Designing a minibinder against an Oceanispirochaeta thioredoxin

This site asks a small helical protein to cover greasy side chains while also satisfying the charged residues and exposed backbone around them. Any polar group that is buried gives up its contact with water and needs a partner in return. The target is a thioredoxin from Oceanispirochaeta, possibly one domain of a longer protein, and the binder has 73 residues. All structures and binding effects described here are predicted by computation, and none has been measured.

Target sequence: MTDLKDMQEIQDLMSSDGFHLFYLSRPACGVCTAVKEKVLVLLEDFPHIDSYYVNLDLVPEAAGQFSIFTIPAILLYVNGSEYVREARYLSITDLEHQIRRPYELAFNPS

Starting binder: NIALDRFRRIYREFKSEFSPEQQELARQMGEAMEARDKREARRLLAEQKRMPQNGPDAGPGALLRFQVSQFLQ

Modelled complex:
Amino acid sequence: MTDLKDMQEIQDLMSSDGFHLFYLSRPACGVCTAVKEKVLVLLEDFPHIDSYYVNLDLVPEAAGQFSIFTIPAILLYVNGSEYVREARYLSITDLEHQIRRPYELAFNPS
Amino acid sequence: NIALDRFRRIYREFKSEFSPEQQELARQMGEAMEARDKREARRLLAEQKRMPQNGPDAGPGALLRFQVSQFLQ
Repeated sequence: MTDLKDMQEIQDLMSSDGFHLFYLSRPACGVCTAVKEKVLVLLEDFPHIDSYYVNLDLVPEAAGQFSIFTIPAILLYVNGSEYVREARYLSITDLEHQIRRPYELAFNPS
Repeated sequence: NIALDRFRRIYREFKSEFSPEQQELARQMGEAMEARDKREARRLLAEQKRMPQNGPDAGPGALLRFQVSQFLQ
């Protein structure tokens, strides 16, 4: 995951072409490290997805901008549109199911 | 034309999610890609980006834009 440190950088990536996954967390979140590692393992199956870590202590305006009320949270953006939003009780299985279909449509041979 | 084939597959899967305006735009985008008209495809992509992206067709619309962007590269 690439660490993002300001809101403009986040907004530029949100609107860019491609599949962009944002992992939103804080250092004080005890479970967030374990969840992040599971997400990294999952993303090994999706090499065309670029992933980013957003520390909400460093970029607090991102919580309001994305309407994030609980952490950890995951947002998948595709060419400027929010495709996936998962938070609170983050299930890796549910995340995979939501990512797999749009990914296959975008990258698998027809 | 891999991008066009993927574009058509995505459109068929989500056609009922698209508004009539989005359906017409997708039809024109597919025609431009089939004709290999990059200028028209780029114009239509810009037009589609200016439409509201807040309905049930926002996700599927993004997938269509992704294929047009791949075609344009």

At the start, binder helix 1 lies against the target's C-terminal helix and tail, from R101 to N108. Binder helix 4 covers target F19, V78, Y83, P102, A106 and F107, with hydrogen bonds to D17, N79 and S81 nearby. Each design is made from the incumbent, meaning the best design so far, and is compared with it. Mutations always refer to the binder.

The first design combines G59A and Q70R in helix 4. G59 grazes target Y83, while Q70 has no regular partner. The pair ranks worse than the starting binder. No reliable bound arrangement is predicted, so there are no new contacts to read, and this design cannot separate the effects of the two mutations.

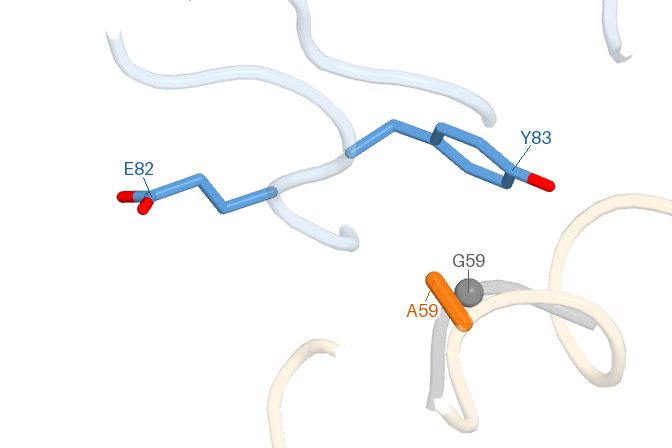
G59A near target E82 and Y83, with the old side chain in gray, the new one in orange and target residues in blue. Each close-up shows one of several predicted models, with close polar atoms joined by dashes; the description keeps to bonds found in a majority of the models.

G59A is next tried alone, adding a methyl group where glycine only brushes target Y83. It is inferior by the score, and again the binder's placement is uncertain. The alanine is thus enough to do harm without Q70R, perhaps because this spot has little room for a side chain.

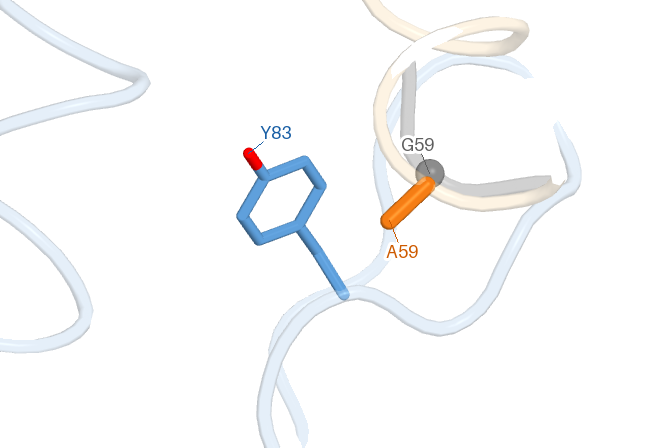
G59A beside target Y83.

P60Q replaces the neighboring proline, which also makes only glancing contact with target Y83. The design ranks worse. It yields no dependable model of the complex. Proline restricts the backbone and often suits the start of a helix, so a flexible glutamine may define this end of helix 4 less well.

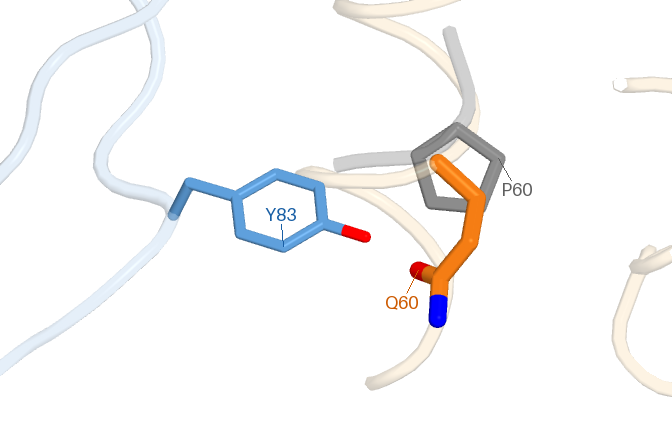
P60Q beside target Y83.

In helix 1, R6V and I10L are made together. R6 lies against target A106 and F107 and hydrogen-bonds to the backbone of A106, F107 and N108, while I10 rests on target L105. This design is far inferior by the score, and its docking is unresolved. Valine cannot donate side-chain hydrogen bonds as arginine does, which is a plausible cause, but the leucine may share the blame.

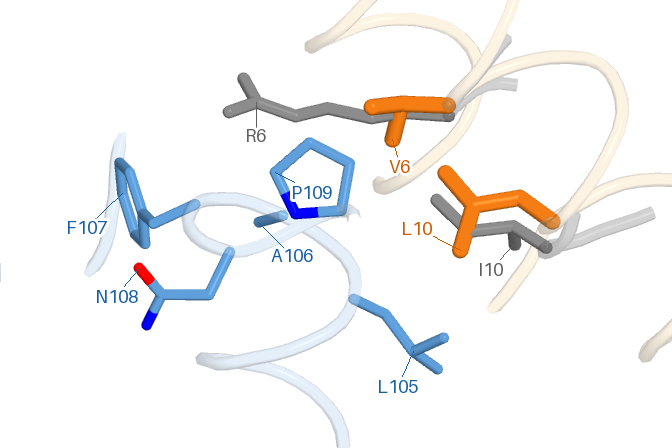
R6V and I10L with target L105, A106, F107, N108 and P109.

Another pair puts R36G in a loop and G61A in helix 4. Neither original residue keeps any contact with the target. The design ranks better and becomes the incumbent, with both mutations carried forward. The new residues do not engage the target either. Alanine generally stabilizes a helix relative to glycine, and glycine can ease a tight turn, so the benefit may lie in the binder's fold, though neither mutation can be credited separately.

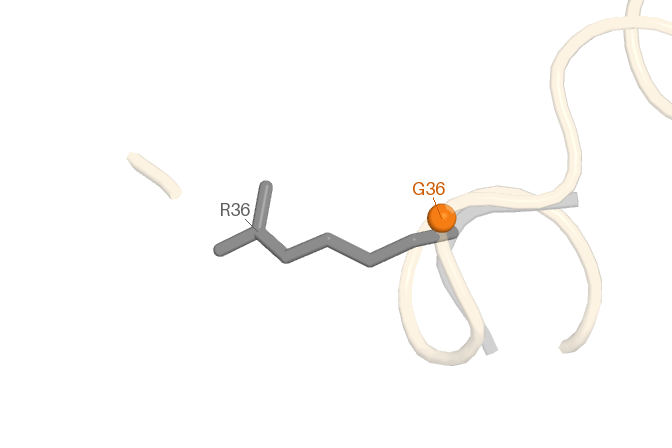
R36G, with no target residue near enough to draw.

On this new background, G59A again replaces the glycine that skims target Y83. It ranks worse than the incumbent. A59 now presses against Y83 and makes a backbone hydrogen bond to it, but binder A62 loses its packing on target V78. Binder R9 also trades its contact with target L105 for a hydrogen bond to the P109 backbone. The methyl group may be nudging the binder out of its seat.

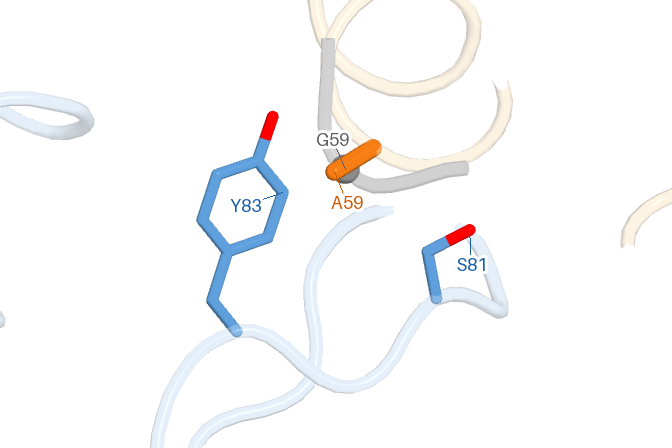
G59A with target S81 and Y83.

D5E lengthens an acidic side chain in helix 1 that just reaches target S110. The ranking is essentially unchanged, and the incumbent stays. E5 finds no lasting partner, which suggests that the original touch on the target's tail contributes little.

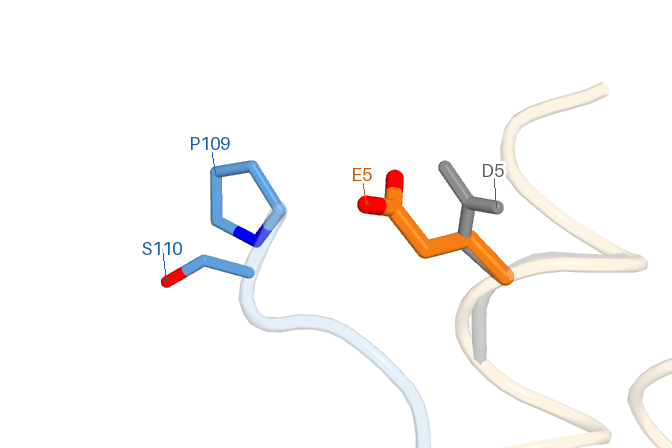
D5E near target P109 and S110.

K49S shortens a helix 3 lysine that has no consistent contact with the target. By the score the two designs are about level, so the mutation is not kept. S49 also stays clear of the target. Binder R9 picks up a hydrogen bond to the backbone of target P109, with no evident benefit.

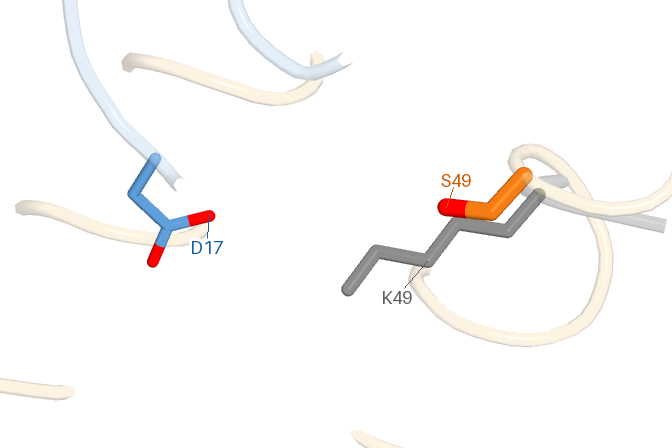
K49S near target D17.

R65N alters a helix 4 arginine that hydrogen-bonds to target S81 and to the backbone of N79. The result is inferior by the score. N65 only grazes N79, and a new salt bridge between binder K49 and target D17 does not make up the difference. Asparagine is polar, but it is probably too short to reach the partners that arginine does.

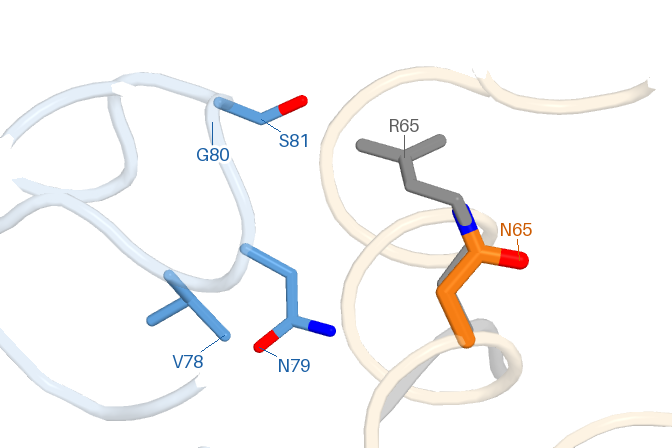
R65N with target V78, N79, G80 and S81.

Q67A removes a helix 4 amide that hydrogen-bonds to the backbone of target A106. This design ranks better and takes over as the incumbent. A67 has no steady contact of its own, but binder F14 now lies against target R101, and binder L63 against target F19. A small, helix-favoring residue may let the neighbors settle closer, and that packing appears to be worth more than the lost hydrogen bond.

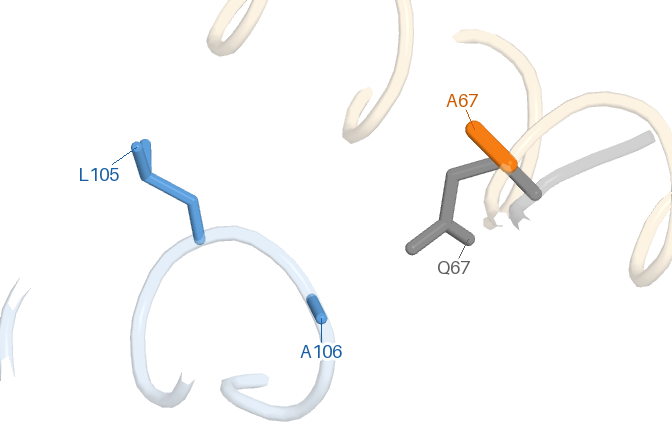
Q67A near target L105 and A106.

With A67 in place, G59A is tried at the glycine that still lightly touches target Y83. The design is inferior by the score. A59 sits against Y83, and binder A62 once more comes away from target V78. The recurrence suggests that added bulk at 59 competes with packing a turn further along the helix.

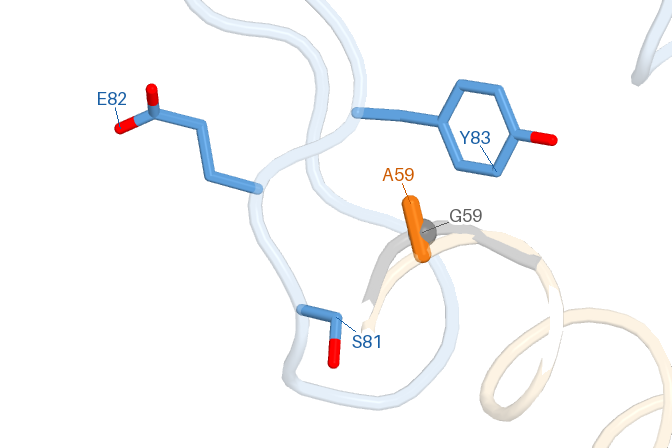
G59A with target S81, E82 and Y83.

Q53K and R65V come as a pair. Q53, in a loop, brushes target S81, while R65 hydrogen-bonds to S81 and the N79 backbone. The design ranks far worse. K53 makes only faint contact with target G80 and S81, and V65 with N79. In helix 1, binder E13 loses its packing on target L105, as does F14 on R101. The result fits the need for reach and hydrogen bonding suggested by R65N, although the share due to Q53K is unknown.

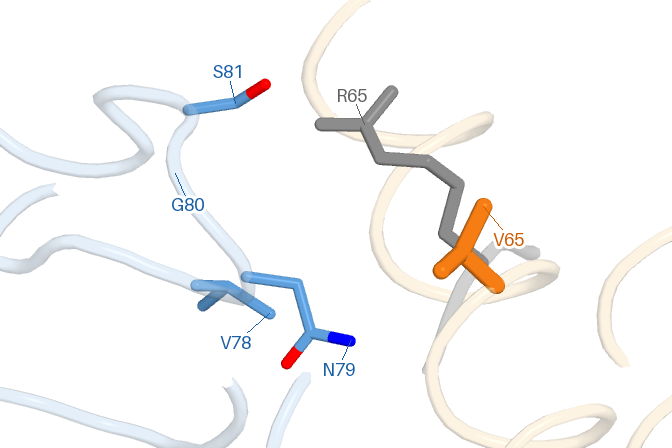
R65V with target V78, N79, G80 and S81.

L45I swaps leucine for its isomer in helix 3, at a position with no sustained target contact. The design is superior by the score and is the new incumbent. I45 remains off the interface, while binder Q70 gains a hydrogen bond to the backbone of target A106. A shift in the binder's internal packing could reposition helix 4, but that link is an inference.

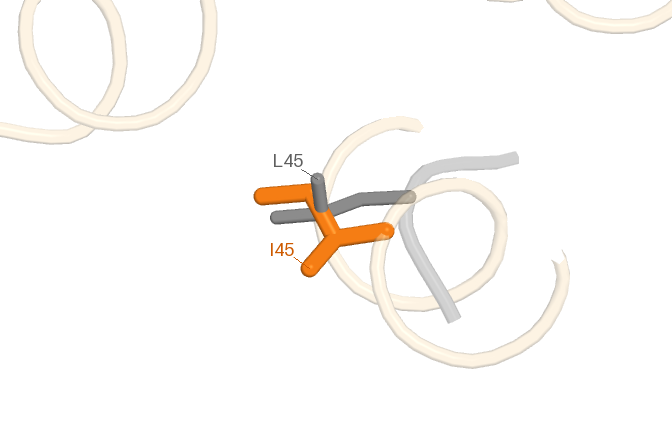
L45I, with no target residue within drawing range.

P60Q is now made on the I45 background, where the proline still skims target Y83. It ranks worse. Q60 touches Y83 just as lightly, and the hydrogen bond from binder Q70 to target A106 disappears. An effect so far along the helix fits the idea that proline helps set the position of helix 4.

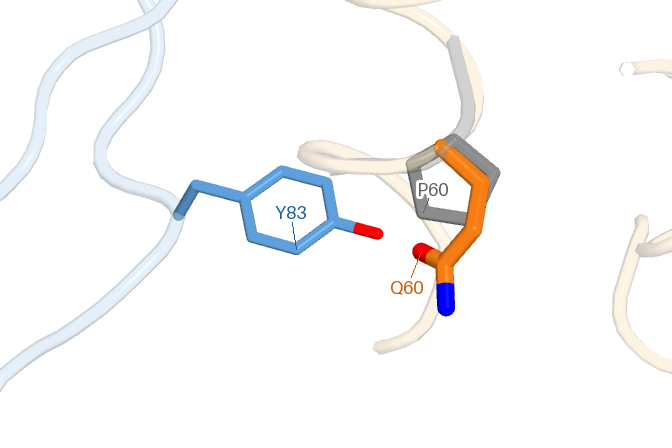
P60Q next to target Y83.

L63K puts a charge in place of the helix 4 leucine that nestles among target F19, Y83 and P102. By the score it is far inferior. The prediction no longer settles on a bound arrangement. Lysine would probably have to bury its amino group among rings with no acid to pair with, a costly exchange for leucine's nonpolar fit.

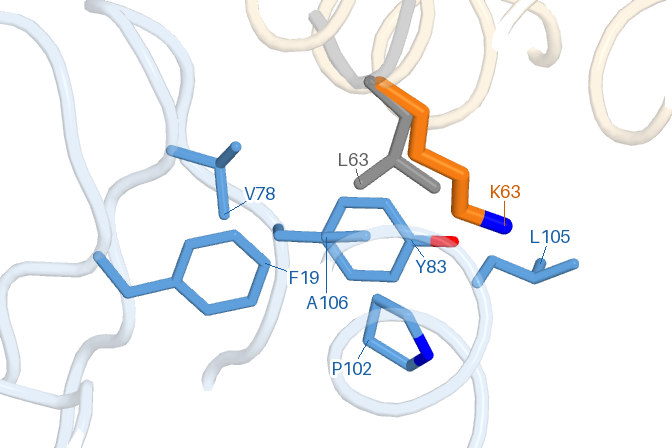
L63K laid onto the incumbent's pose, with target F19, V78, Y83, P102, L105 and A106.

G59A is also tested in the incumbent that carries I45, where glycine again has only a slight touch on target Y83. Here it ranks far worse. As before, A59 packs against Y83 while binder A62 loses target V78. The gains made elsewhere in the binder apparently create no room for this methyl group.

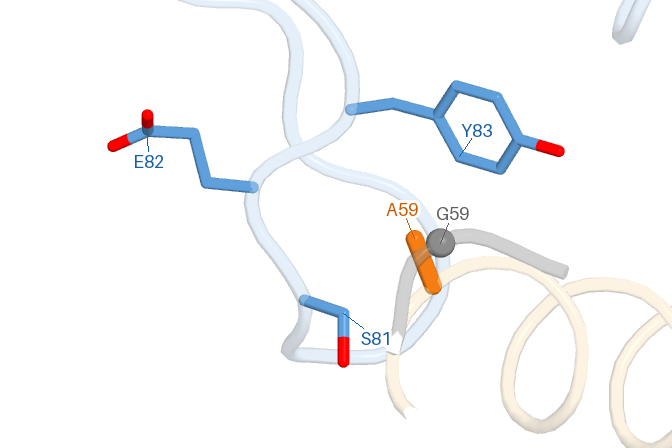
G59A alongside target S81, E82 and Y83.

G55A changes a glycine in the loop before helix 4, one that holds no regular contact with the target. The design ranks better and replaces the incumbent. A55 makes no steady contact either. Binder R6 actually loses its packing and hydrogen bond with target F107, and binder F66 loses target G18, so the contacts do not explain the gain. Alanine may make the loop less floppy.

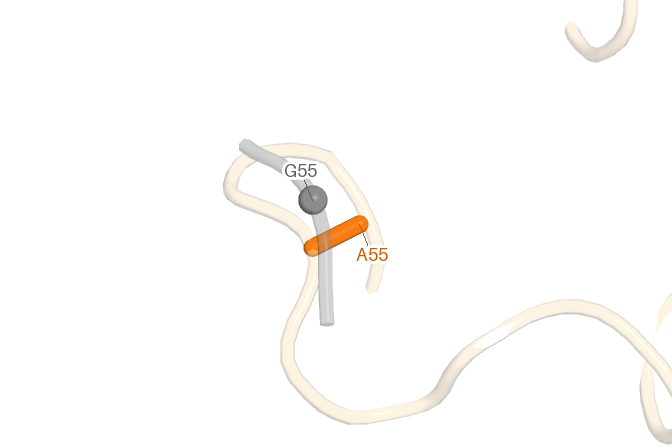
G55A, with no target residue close enough to show.

R6K exchanges one long, positive side chain for another. At this stage R6 rests on target L105 and A106 and hydrogen-bonds to the A106 backbone. The design roughly ties with the incumbent, which is retained. K6 preserves the hydrogen bond and the packing on A106, though neither it nor binder R9 packs against target L105. Lysine seems able to do the essential part of arginine's job.

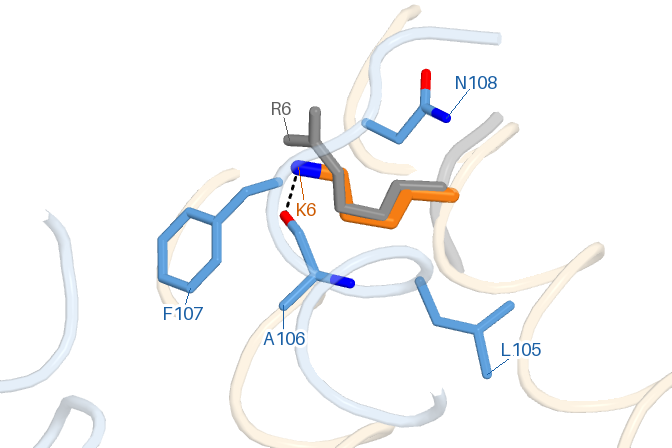
R6K with target L105, A106, F107 and N108.

R6W places a large aromatic ring at the same position, where arginine lies on target L105 and A106 and bonds to the A106 backbone. This ranks far worse, and no trustworthy complex emerges. Taken with the lysine and valine designs, it suggests that the target's helix end suits a slender, flexible, positive hydrogen-bond donor, a role that a rigid indole fills poorly.

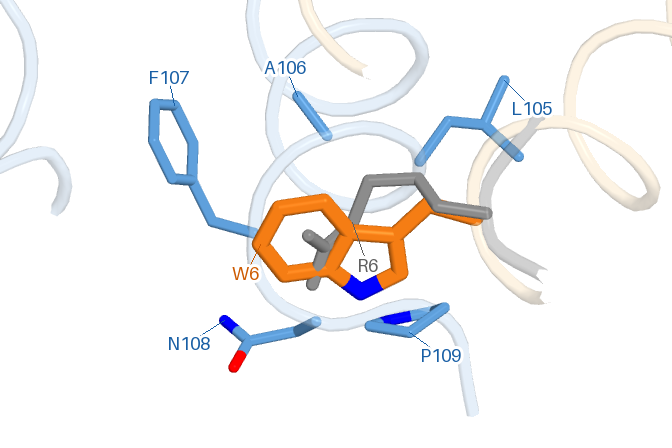
R6W with target L105, A106, F107, N108 and P109.

The best design overall carries R36G, L45I, G55A, G61A and Q67A. It ranks far better than the starting binder, and its interface is predicted with confidence. None of these new residues is in steady contact with the target, so the predicted improvement probably comes from how the binder presents its existing contact residues.

Final binder: NIALDRFRRIYREFKSEFSPEQQELARQMGEAMEAGDKREARRLIAEQKRMPQNAPDAGPAALLRFAVSQFLQ

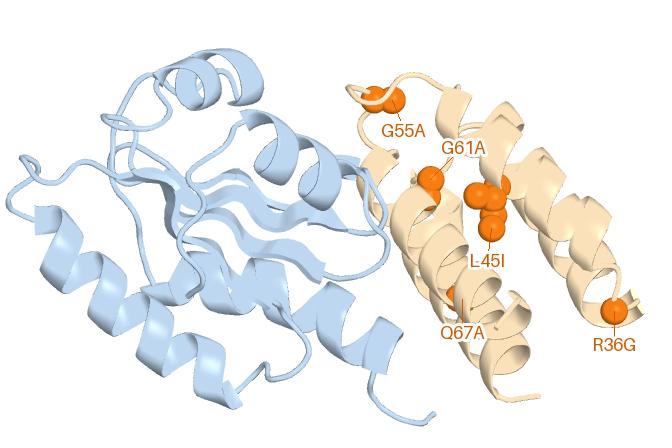
The final complex, with the target in pale blue, the binder in pale orange and the side chains that differ from the start as orange spheres.

For this target, the predictions favor a nonpolar center on helix 4. Binder L63 fits among target F19, Y83 and P102, F66 covers F19, N79, A106 and F107, and the small A62 meets V78. Around that center, they favor a long hydrogen-bond donor, arginine, at binder position 65 to reach target N79 and S81, and arginine or lysine at position 6 for the A106 backbone. The modelled interface is completed by binder E13 forming a salt bridge with target R101, F14 lying on R101 and L105, R9 on L105 and S110, and hydrogen bonds from Q53 to target S81 and from S69 to target D17. These supporting residues, like A62 and F66, are never mutated singly, so their preferences are less certain.

The predictions also favor keeping binder G59 and P60 beside target Y83, and alanine over glutamine at 67. They disfavor a charge at 63, a short side chain at 65, a bulky ring at 6, and even a methyl group at 59, where the added contact with Y83 comes at the expense of packing on target V78.